# Mutating an antibody Fv against ribonuclease VapC

The target is ribonuclease VapC (residues unprefixed): MIGVDTNVLVRVFVDEAPEQTSAALHLLSGLSQDNPAFVGTIVLIELAWVLKRSYGFDDNAILAAVDSLLESANIEIEHADMVQAAVSTAHEHGSDLADSLIALSAVAAGASKVVTFDKNAAKRIAGMELLA

The starting Fv (heavy chain H:, light chain L:, each numbered sequentially): VH: QVQLQQSDAELVKPGASVKISCKASGYGKWGPYMHWVKQKPEQGLEWIGYIDYVYGDTKYNEKFKGKATLTADKSSSTAYMQLNSLTSEDSAVYFCKMGFVVYWGQGTTLTVSS VL: DIVMTQSQKFMSTSLGNRVSVTCKASQNIDKRLAWFQQKPGQSPKTLIYSATNRSSGVPDRFTGSGSGTDFTLTINNVQSEDLAEYFCQQYDEATLTFGGGTKLEIK

Folding the sequences together gives this model.
């Protein structure tokens, strides 16, 4: 099992540096059940942020990228069931992946709610409430 | 090695439709966007739009809304651009471009008879 | 939309000279700029990505510089094979836009 950093995944989805893209794709093609890749939740959040802020991906394109990782048999996602629920929820409601993960991770830890100043998050995401 | 192979040149009559294909190889399932770009003879490059393979979401340059329709077949890694109601102004070389920077198709020349 | 402007449509030079092609973005795009070379009858070929990084196999006489809104492609020791058109492209957004191009002629 090998860990995969955010910048490796960026090279998979963004063809900026062709040699690095080739290396990242080669890494992914060589994965197996005996030698899977691990992708942490922190890496996914950083990936989503980089794709949006540095490359102008819209929310659906970011969800598509994460969903592709989830669908890979030889990529192990930290808290994969939670991440999959967050992607599905965000896609269904047109909301941000990070906000969905915040809400779901808080519920998984036993929180009764998540408070926020973000009016859209409070409106769209179950378990989030506006802090007035 | 990533390669983009476009369909052959087309000669069509005004008012017809044409469908140009672009097959990606070497990127596997990971190619997120396929862009389409128009180049008229001795003119610059003009972005038409993109499609993603996962959800089939599209975005168009406003100039090409109603003119171009982008589709994709995820299982064959092939993207398509249909151009409708062709006129002589649509005569150009059309490129597919995967991602942002590196990968260009060889171009498909469209000639609309006058 | 981010407008990319190449103010020089044509440039003429001699073998061995140094030439600079400029590109200006209508807003700050950081270093999210690429330079392409297109020879007659060919598809574009990437020379520079991230404003300053040469793509694989590109001669070191091609250099890119700039960030923010003002960018330059410099060709040192111009060779006969450098007869081409040069485009800039921003990729700070998924909605790609291109400069109008600069044709380099060699006397």
């Amino acid at each position: 099992m090998i860990g995969v950093d955010t910048n490796v995944l960026v090279r998979v989805f963004v063809d900026e540096a062709p040699e690095q893209t080739s290396a990242a794709l080669h890494l992914l093609s060589g994965l197996s059940q005996d030698n899977p890749a691990f992708v942490g939740t922190i890496v996914l959040i950083e990936l989503a942020w980089v794709l949006k802020r540095s490359y102008g991906f819209d929310d659906n394109a970011i969800l598509a990228a994460v969903d592709s990782l989830l669908e890979s048999a030889n990529i192990e996602i930290e808290h994969a069931d939670m991440v999959q629920a967050a992607v599905s929820t965000a896609h269904e409601h047109g909301s941000d992946l990070a906000d969905s993960l915040i809400a779901l991770s808080a519920v998984a830890a036993g929180a009764s709610k998540v408070v926020t100043f973000d009016k859209n998050a409070a409106k769209r995401i179950a378990g989030m409430e506006l802090l007035a | 090695q990533v390669q983009l192979q476009q369909s052959d040149a087309e000669l069509v009559k005004p008012g017809a439709s044409v469908k140009i294909s672009c097959k990606a190889s070497g990127y596997g399932k990971w190619g997120p966007y396929m862009h389409w770009v128009k180049q008229k003879p001795e003119q610059g490059l003009e972005w038409i739009g993109y499609i993603d393979y996962v959800y089939g979401d599209t975005k168009y340059n406003e100039k090409f809304k109603g003119k171009a329709t982008l589709t994709a077949d995820k299982s064959s890694s092939t993207a398509y651009m249909q151009l409708n109601s062709l006129t002589s102004e649509d005569s150009a070389v059309y490129f597919c471009k995967m991602g942002f920077v590196v990968y260009w198709g060889q171009g498909t020349t469209l000639t609309v008879s006058s | 939309d981010i407008v990319m402007t190449q103010s020089q449509k044509f440039m003429s030079t001699s073998l061995g000279n140094r030439v600079s092609v400029t590109c200006k973005a209508s807003q700050n795009i950081d270093k999210r700029l690429a330079w392409f070379q297109q020879k007659p009858g060919q598809s574009p070929k990437t020379l520079i990505y991230s404003a300053t990084n040469r793509s694989s196999g590109v001669p070191d006489r091609f250099t890119g510089s700039g960030s923010g809104t003002d960018f330059t492609l410099t060709i040192n020791n111009v060779q006969s094979e450098d007869l081409a058109e040069y485009f800039c492209q921003q990729y700070d957004e998924a909605t790609l836009t291109f400069g109008g191009g600069t044709k380099l002629e060699i006397k």

All structures and binding effects described here are computed predictions rather than measurements.

## Step 1

What do H:W30V, H:P32V and H:Y55N together do to complex formation?

It is predicted to be strongly disfavoured. In the starting design, H:W30 fills a largely hydrophobic patch that includes V12, F13, L25, L28 and I75. H:P32 rests on F13, while H:Y55 lies against L63, A64 and H91 and hydrogen-bonds to D67. The variant cannot be placed reliably. Losing two large rings is a plausible cause, but no single mutation can be blamed.

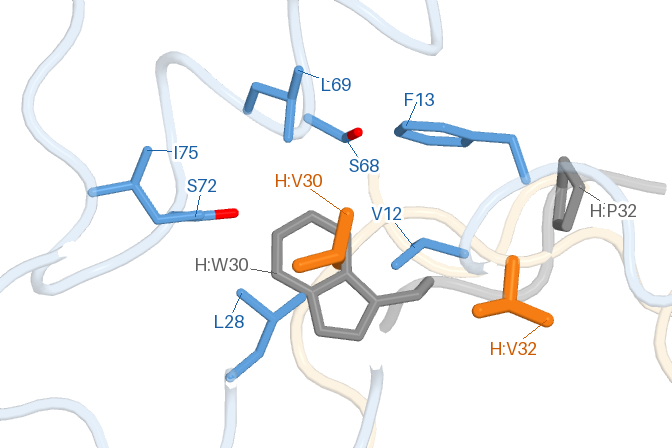
H:W30V and H:P32V near target V12, F13, L28 and I75, with old side chains gray, new ones orange and target residues blue. Only one of the repeated predictions is pictured each time, with dashes for its possible hydrogen bonds; the description keeps to bonds found in a majority of the models.

## Step 2

Does L:Y49R compromise binding?

Yes, predicted binding is severely compromised. This framework tyrosine lies against E16 and A17. Arginine might seem a natural partner for the glutamate, yet no dependable complex emerges, suggesting that the flat ring matters more here than an opposite charge.

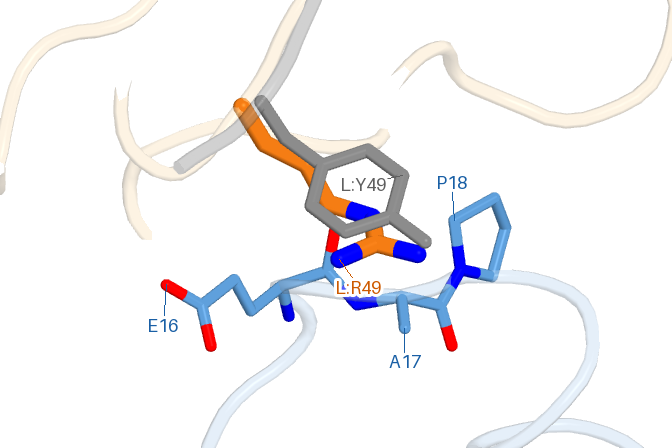
L:Y49R overlaid on the earlier pose, beside target E16, A17 and P18.

## Step 3

Do H:Y55F and L:R32S weaken binding?

Yes, sharply, according to the prediction. Phenylalanine lacks the hydroxyl that H:Y55 offers D67. In CDR-L1, serine is probably too short to replace L:R32, which reaches the S54 backbone and target Y55. The variant's placement is uncertain, and either loss could be responsible.

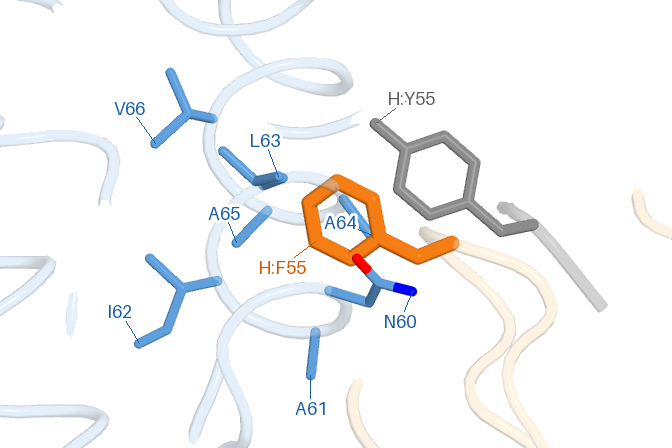
H:Y55F overlaid on the earlier pose, near target N60, L63 and A64.

## Step 4

How does H:K29L affect complex formation?

It is predicted to leave it about the same. The CDR-H1 lysine only grazes S68, E71 and S72, whereas leucine settles against V12. Elsewhere, L:S50 gains a hydrogen bond to E16 and H:W30 loses contact with L25, so gains and losses may cancel. The starting Fv remains the working design.

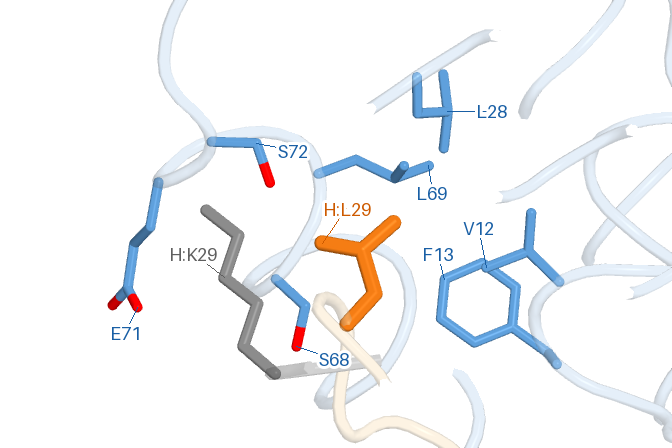
H:K29L among target V12, S68, E71 and S72.

## Step 5

Is binding compromised by H:Y27R?

Yes, modelled binding is far poorer. In CDR-H1, H:Y27 hydrogen-bonds to the V12 backbone and nestles against V12, T21 and L25. With arginine, no convincing arrangement is found, probably because a charged group suits this mostly nonpolar surface badly.

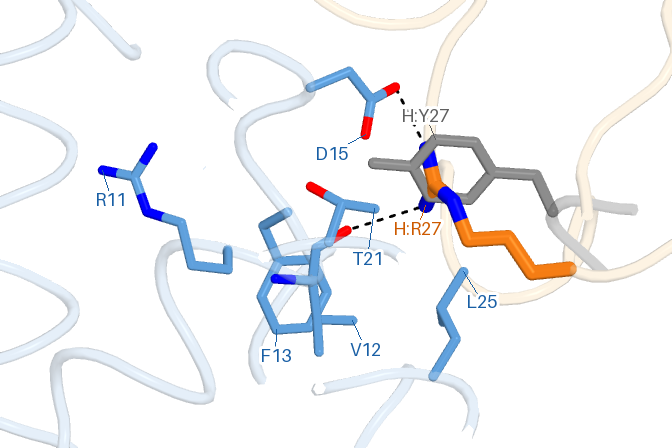
H:Y27R beside target V12, T21 and L25.

## Step 6

Do H:Y55K and L:Y91R weaken binding?

Yes, a large loss is predicted. Each tyrosine combines packing with a hydrogen bond to an acid: H:Y55 to D67, and L:Y91, in CDR-L3, to E16. Flexible cations could in principle form salt bridges, but the complex is no longer well defined, perhaps because they cannot replace the rings' packing.

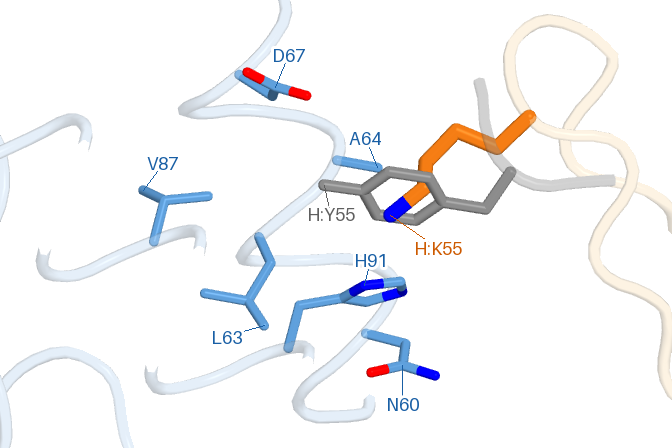
H:Y55K overlaid on the earlier pose, near target L63, A64, D67 and H91.

## Step 7

What happens to complex formation with L:S50P, L:Y91A and L:D92A?

It is predicted to be heavily disfavoured, with no trustworthy placement. L:S50 and L:D92 only brush the target, whereas L:Y91 bonds to E16 and leans on target Y55. Removing that ring is a natural suspect, although proline could also distort CDR-L2.

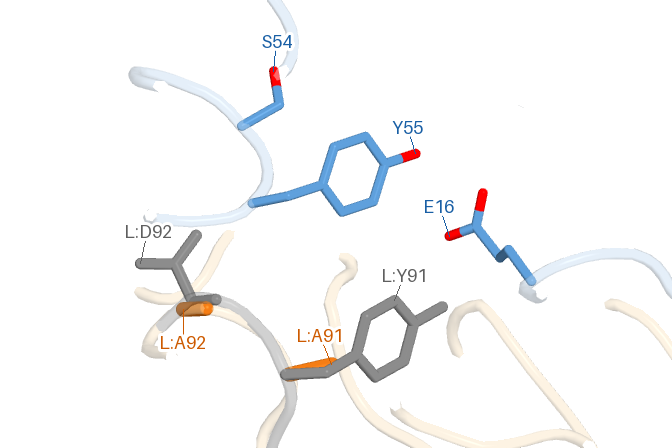
L:Y91A and L:D92A overlaid on the earlier pose, with target E16, S54 and Y55.

## Step 8

Do H:Y55F, H:D57Q and L:S55I compromise binding?

Yes, computed binding falls steeply. The two CDR-H2 mutations remove the hydroxyl facing D67 and replace the aspartate bonded to N60, while L:S55 has only a glancing contact with P18 to lose. Disrupted hydrogen bonds may be the cause, but the variant's structure is too uncertain to tell.

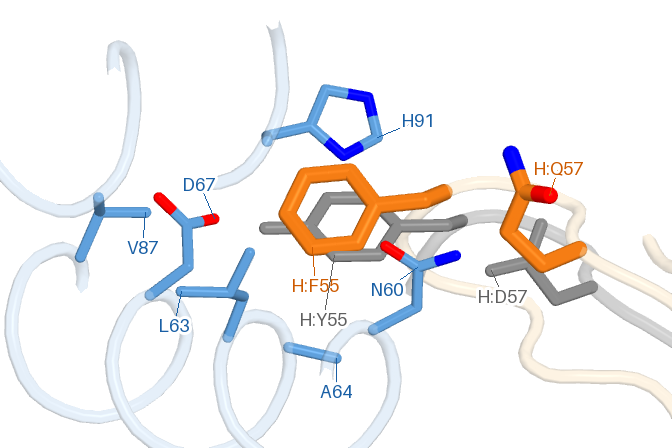
H:Y55F and H:D57Q near target N60, D67 and H91.

## Step 9

Do H:G31M, H:F100L and L:S55Y weaken binding?

No, they are predicted to strengthen it, and all three enter the working design. H:M31 reaches D15, where glycine has no steady contact, and L:Y55 lies against P18, as aromatic rings often do with proline. In CDR-H3, H:L100 keeps the backbone hydrogen bond to D15 and the contact with target Y55, but gives up V14 and F57. Elsewhere, L:S50 gains a bond to E16 and H:Y27 loses its bond to V12. The credit belongs to the set.

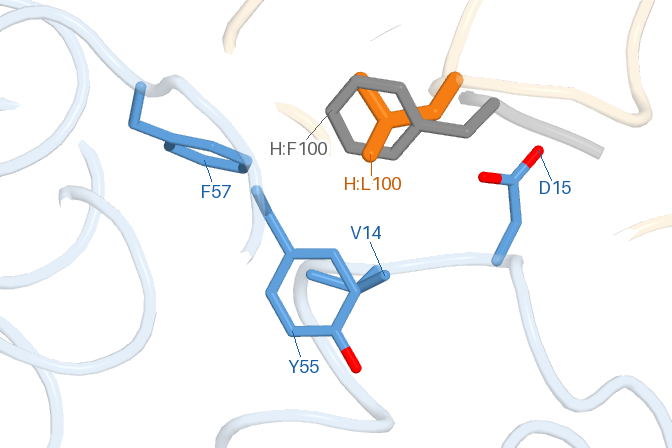
H:F100L with target V14, D15, Y55 and F57.

## Step 10

What does H:Y55N alone do to complex formation?

It is predicted to be strongly disfavoured, and the Fv finds no reliable position. This isolates a mutation from step 1. Asparagine can form hydrogen bonds, but is probably too small and polar to cover L63, A64 and H91 as the ring does.

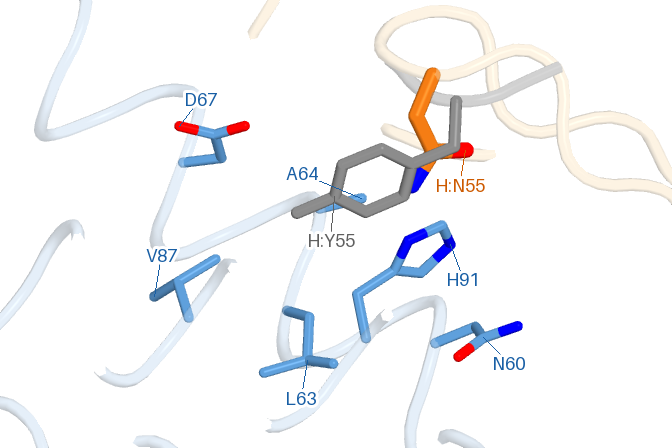
H:Y55N overlaid on the earlier pose, facing target L63, A64, D67 and H91.

## Step 11

Does L:A94M compromise binding?

It doesn't; predicted binding improves, and the working design takes the mutation. Alanine in CDR-L3 scarcely reaches G56, while the longer methionine extends to F57 and A61, probably burying more nonpolar surface. The heavy chain also gains contacts: H:M31 with F13, H:P32 with A65, and H:Y50 with D58.

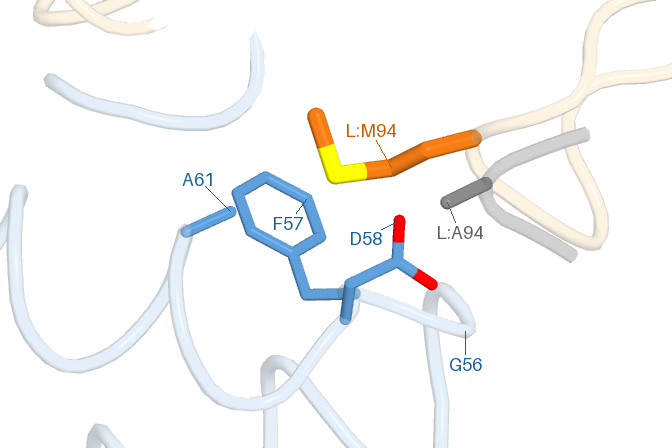
L:A94M beside target G56, F57, D58 and A61.

## Step 12

Do H:Y55N and L:D92S weaken binding?

Yes, it is predicted to be much weaker. H:N55 merely skims D67, losing the tyrosine's hydrogen bond and its packing along the helix. L:S92, like the aspartate before it, stays at the margin. Together with step 10, this points to the missing ring.

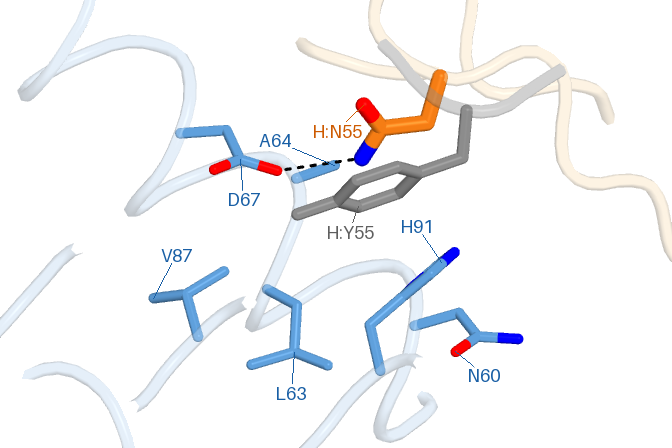
H:Y55N near target L63, A64, D67 and H91.

## Step 13

How do L:R32K and L:E93S affect complex formation?

It is predicted to be favoured, and both join the working design. L:K32 keeps the positive charge but rests on target Y55 instead of S54. L:S93 sheds a negative charge and remains peripheral. Packing is lost between H:Y55 and D67 and between H:V101 and D15, so the contacts do not readily explain the gain.

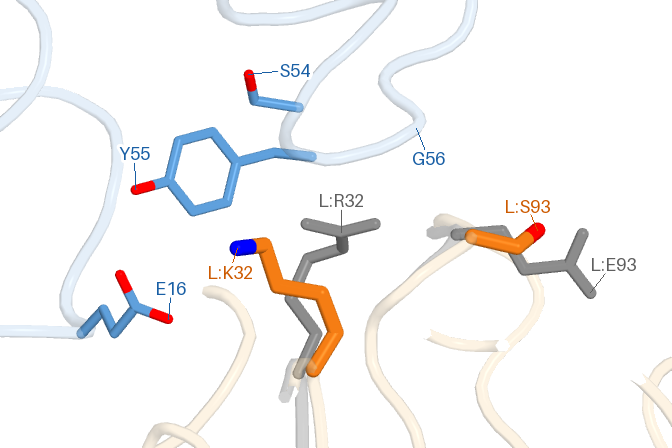
L:R32K and L:E93S with target E16, S54, Y55 and G56.

## Step 14

Is binding compromised by H:K59Y?

Yes, the model has it weaker. H:K59, in CDR-H2, forms a salt bridge with D58, which tyrosine replaces with simple packing. L:M94 also loses its contact with D58. A new hydrogen bond from H:Y33 to the F13 backbone apparently does not make up for the charge pair.

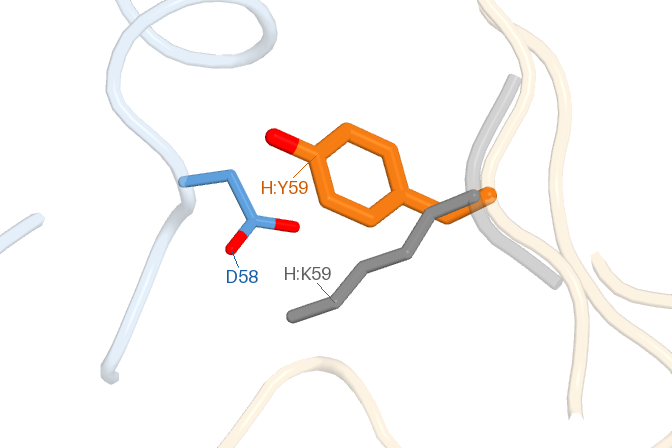
H:K59Y beside target D58.

## Step 15

Does L:M94A weaken binding?

Yes, the predicted drop is large. Alanine keeps the backbone hydrogen bond with G56 but loses F57, D58 and A61. Across the interface, H:Y27 also lets go of V12 and T21. This reversal of step 11 supports the idea that methionine's reach helps seat the Fv.

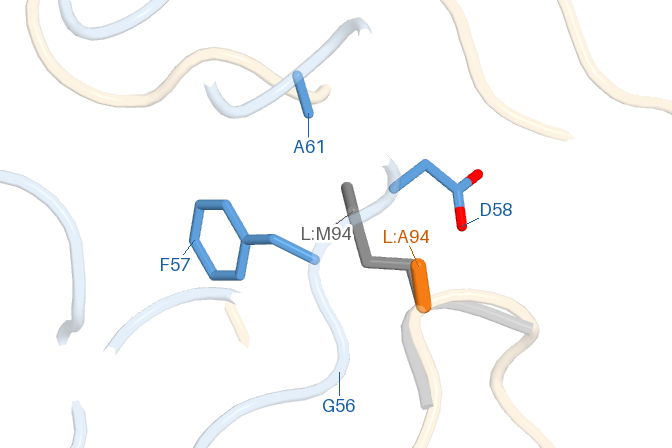
L:M94A beside target G56, F57, D58 and A61.

## Step 16

What happens to complex formation with H:Y55N, H:D57V and L:N53S?

It is predicted to be disfavoured. Here H:N55 hydrogen-bonds to D67 and H91, but the ring's packing is gone. H:V57 only rests against N60, whereas aspartate bonds to N60 and H91. Neither L:N53 nor L:S53 has a steady target contact, and H:Y27 again loses V12 and T21. The new bonds seem insufficient to offset these losses.

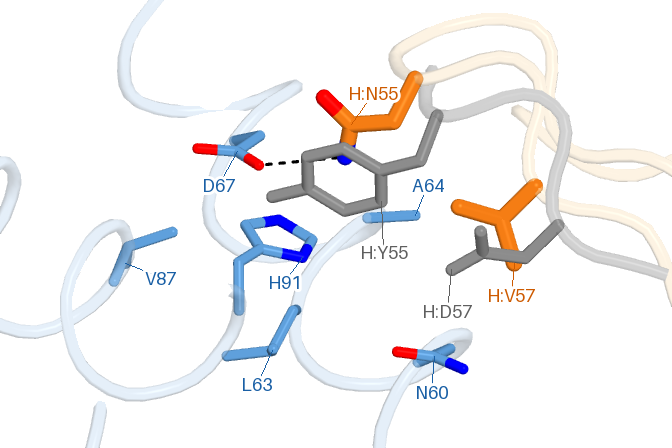
H:Y55N and H:D57V near target N60, D67 and H91.

## Step 17

Does L:Y91W compromise binding?

Yes, binding is expected to weaken. Tryptophan lies against target Y55 but gives up the tyrosine's hydrogen bond and packing with E16. H:L100 and L:K32 both lose target Y55, and H:P32 loses A65, so the larger ring may also displace its neighbours.

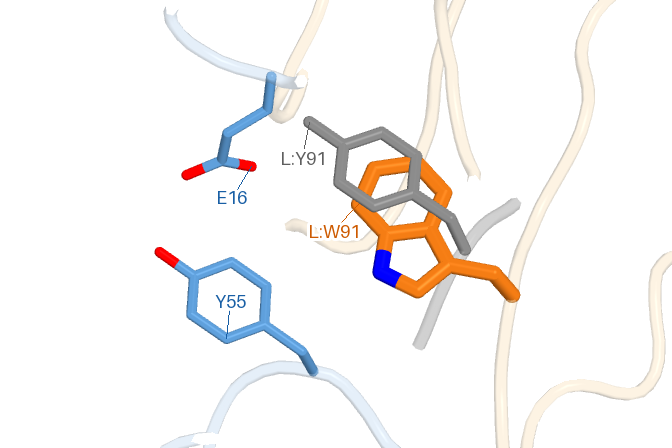
L:Y91W with target E16 and Y55.

## What this target wants from a binder

The best design is the working design from step 13, predicted to bind far better than the start. It carries H:G31M, H:F100L, L:R32K, L:S55Y, L:E93S and L:A94M.

Its sequence: VH: QVQLQQSDAELVKPGASVKISCKASGYGKWMPYMHWVKQKPEQGLEWIGYIDYVYGDTKYNEKFKGKATLTADKSSSTAYMQLNSLTSEDSAVYFCKMGLVVYWGQGTTLTVSS VL: DIVMTQSQKFMSTSLGNRVSVTCKASQNIDKKLAWFQQKPGQSPKTLIYSATNRYSGVPDRFTGSGSGTDFTLTINNVQSEDLAEYFCQQYDSMTLTFGGGTKLEIK

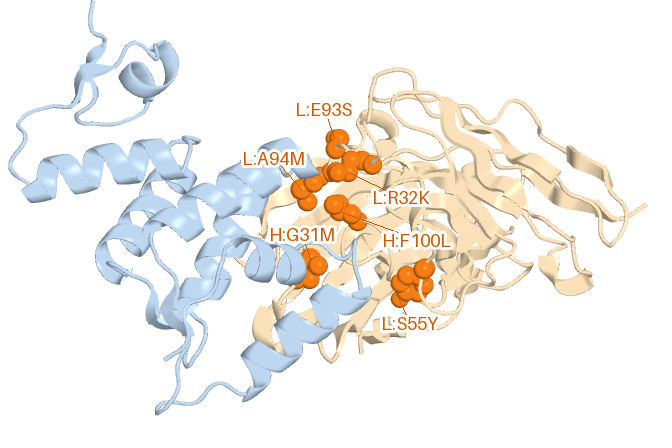
The whole final complex, with the target pale blue, the binder pale orange and side chains that differ from the start as orange spheres.

The predictions favour tyrosines at four positions, each tested alone: H:Y27 against V12, T21 and L25; H:Y55 against L63, A64 and H91; and L:Y49 and L:Y91 around E16. They also favour a long nonpolar side chain at L:94, reaching F57 and A61, and a positive charge at H:59, opposite D58.

The modelled interface further rests on H:W30 in its hydrophobic patch, H:D57 bonded to N60 and H91, H:K74 paired with E71, and the CDR-H3 backbone bonded to D15, although no step isolates these.

The predictions argue against shrinking the large contact residues, swapping tyrosines for cations even beside target acids, enlarging L:Y91 to tryptophan, and trading the D58 salt bridge for packing.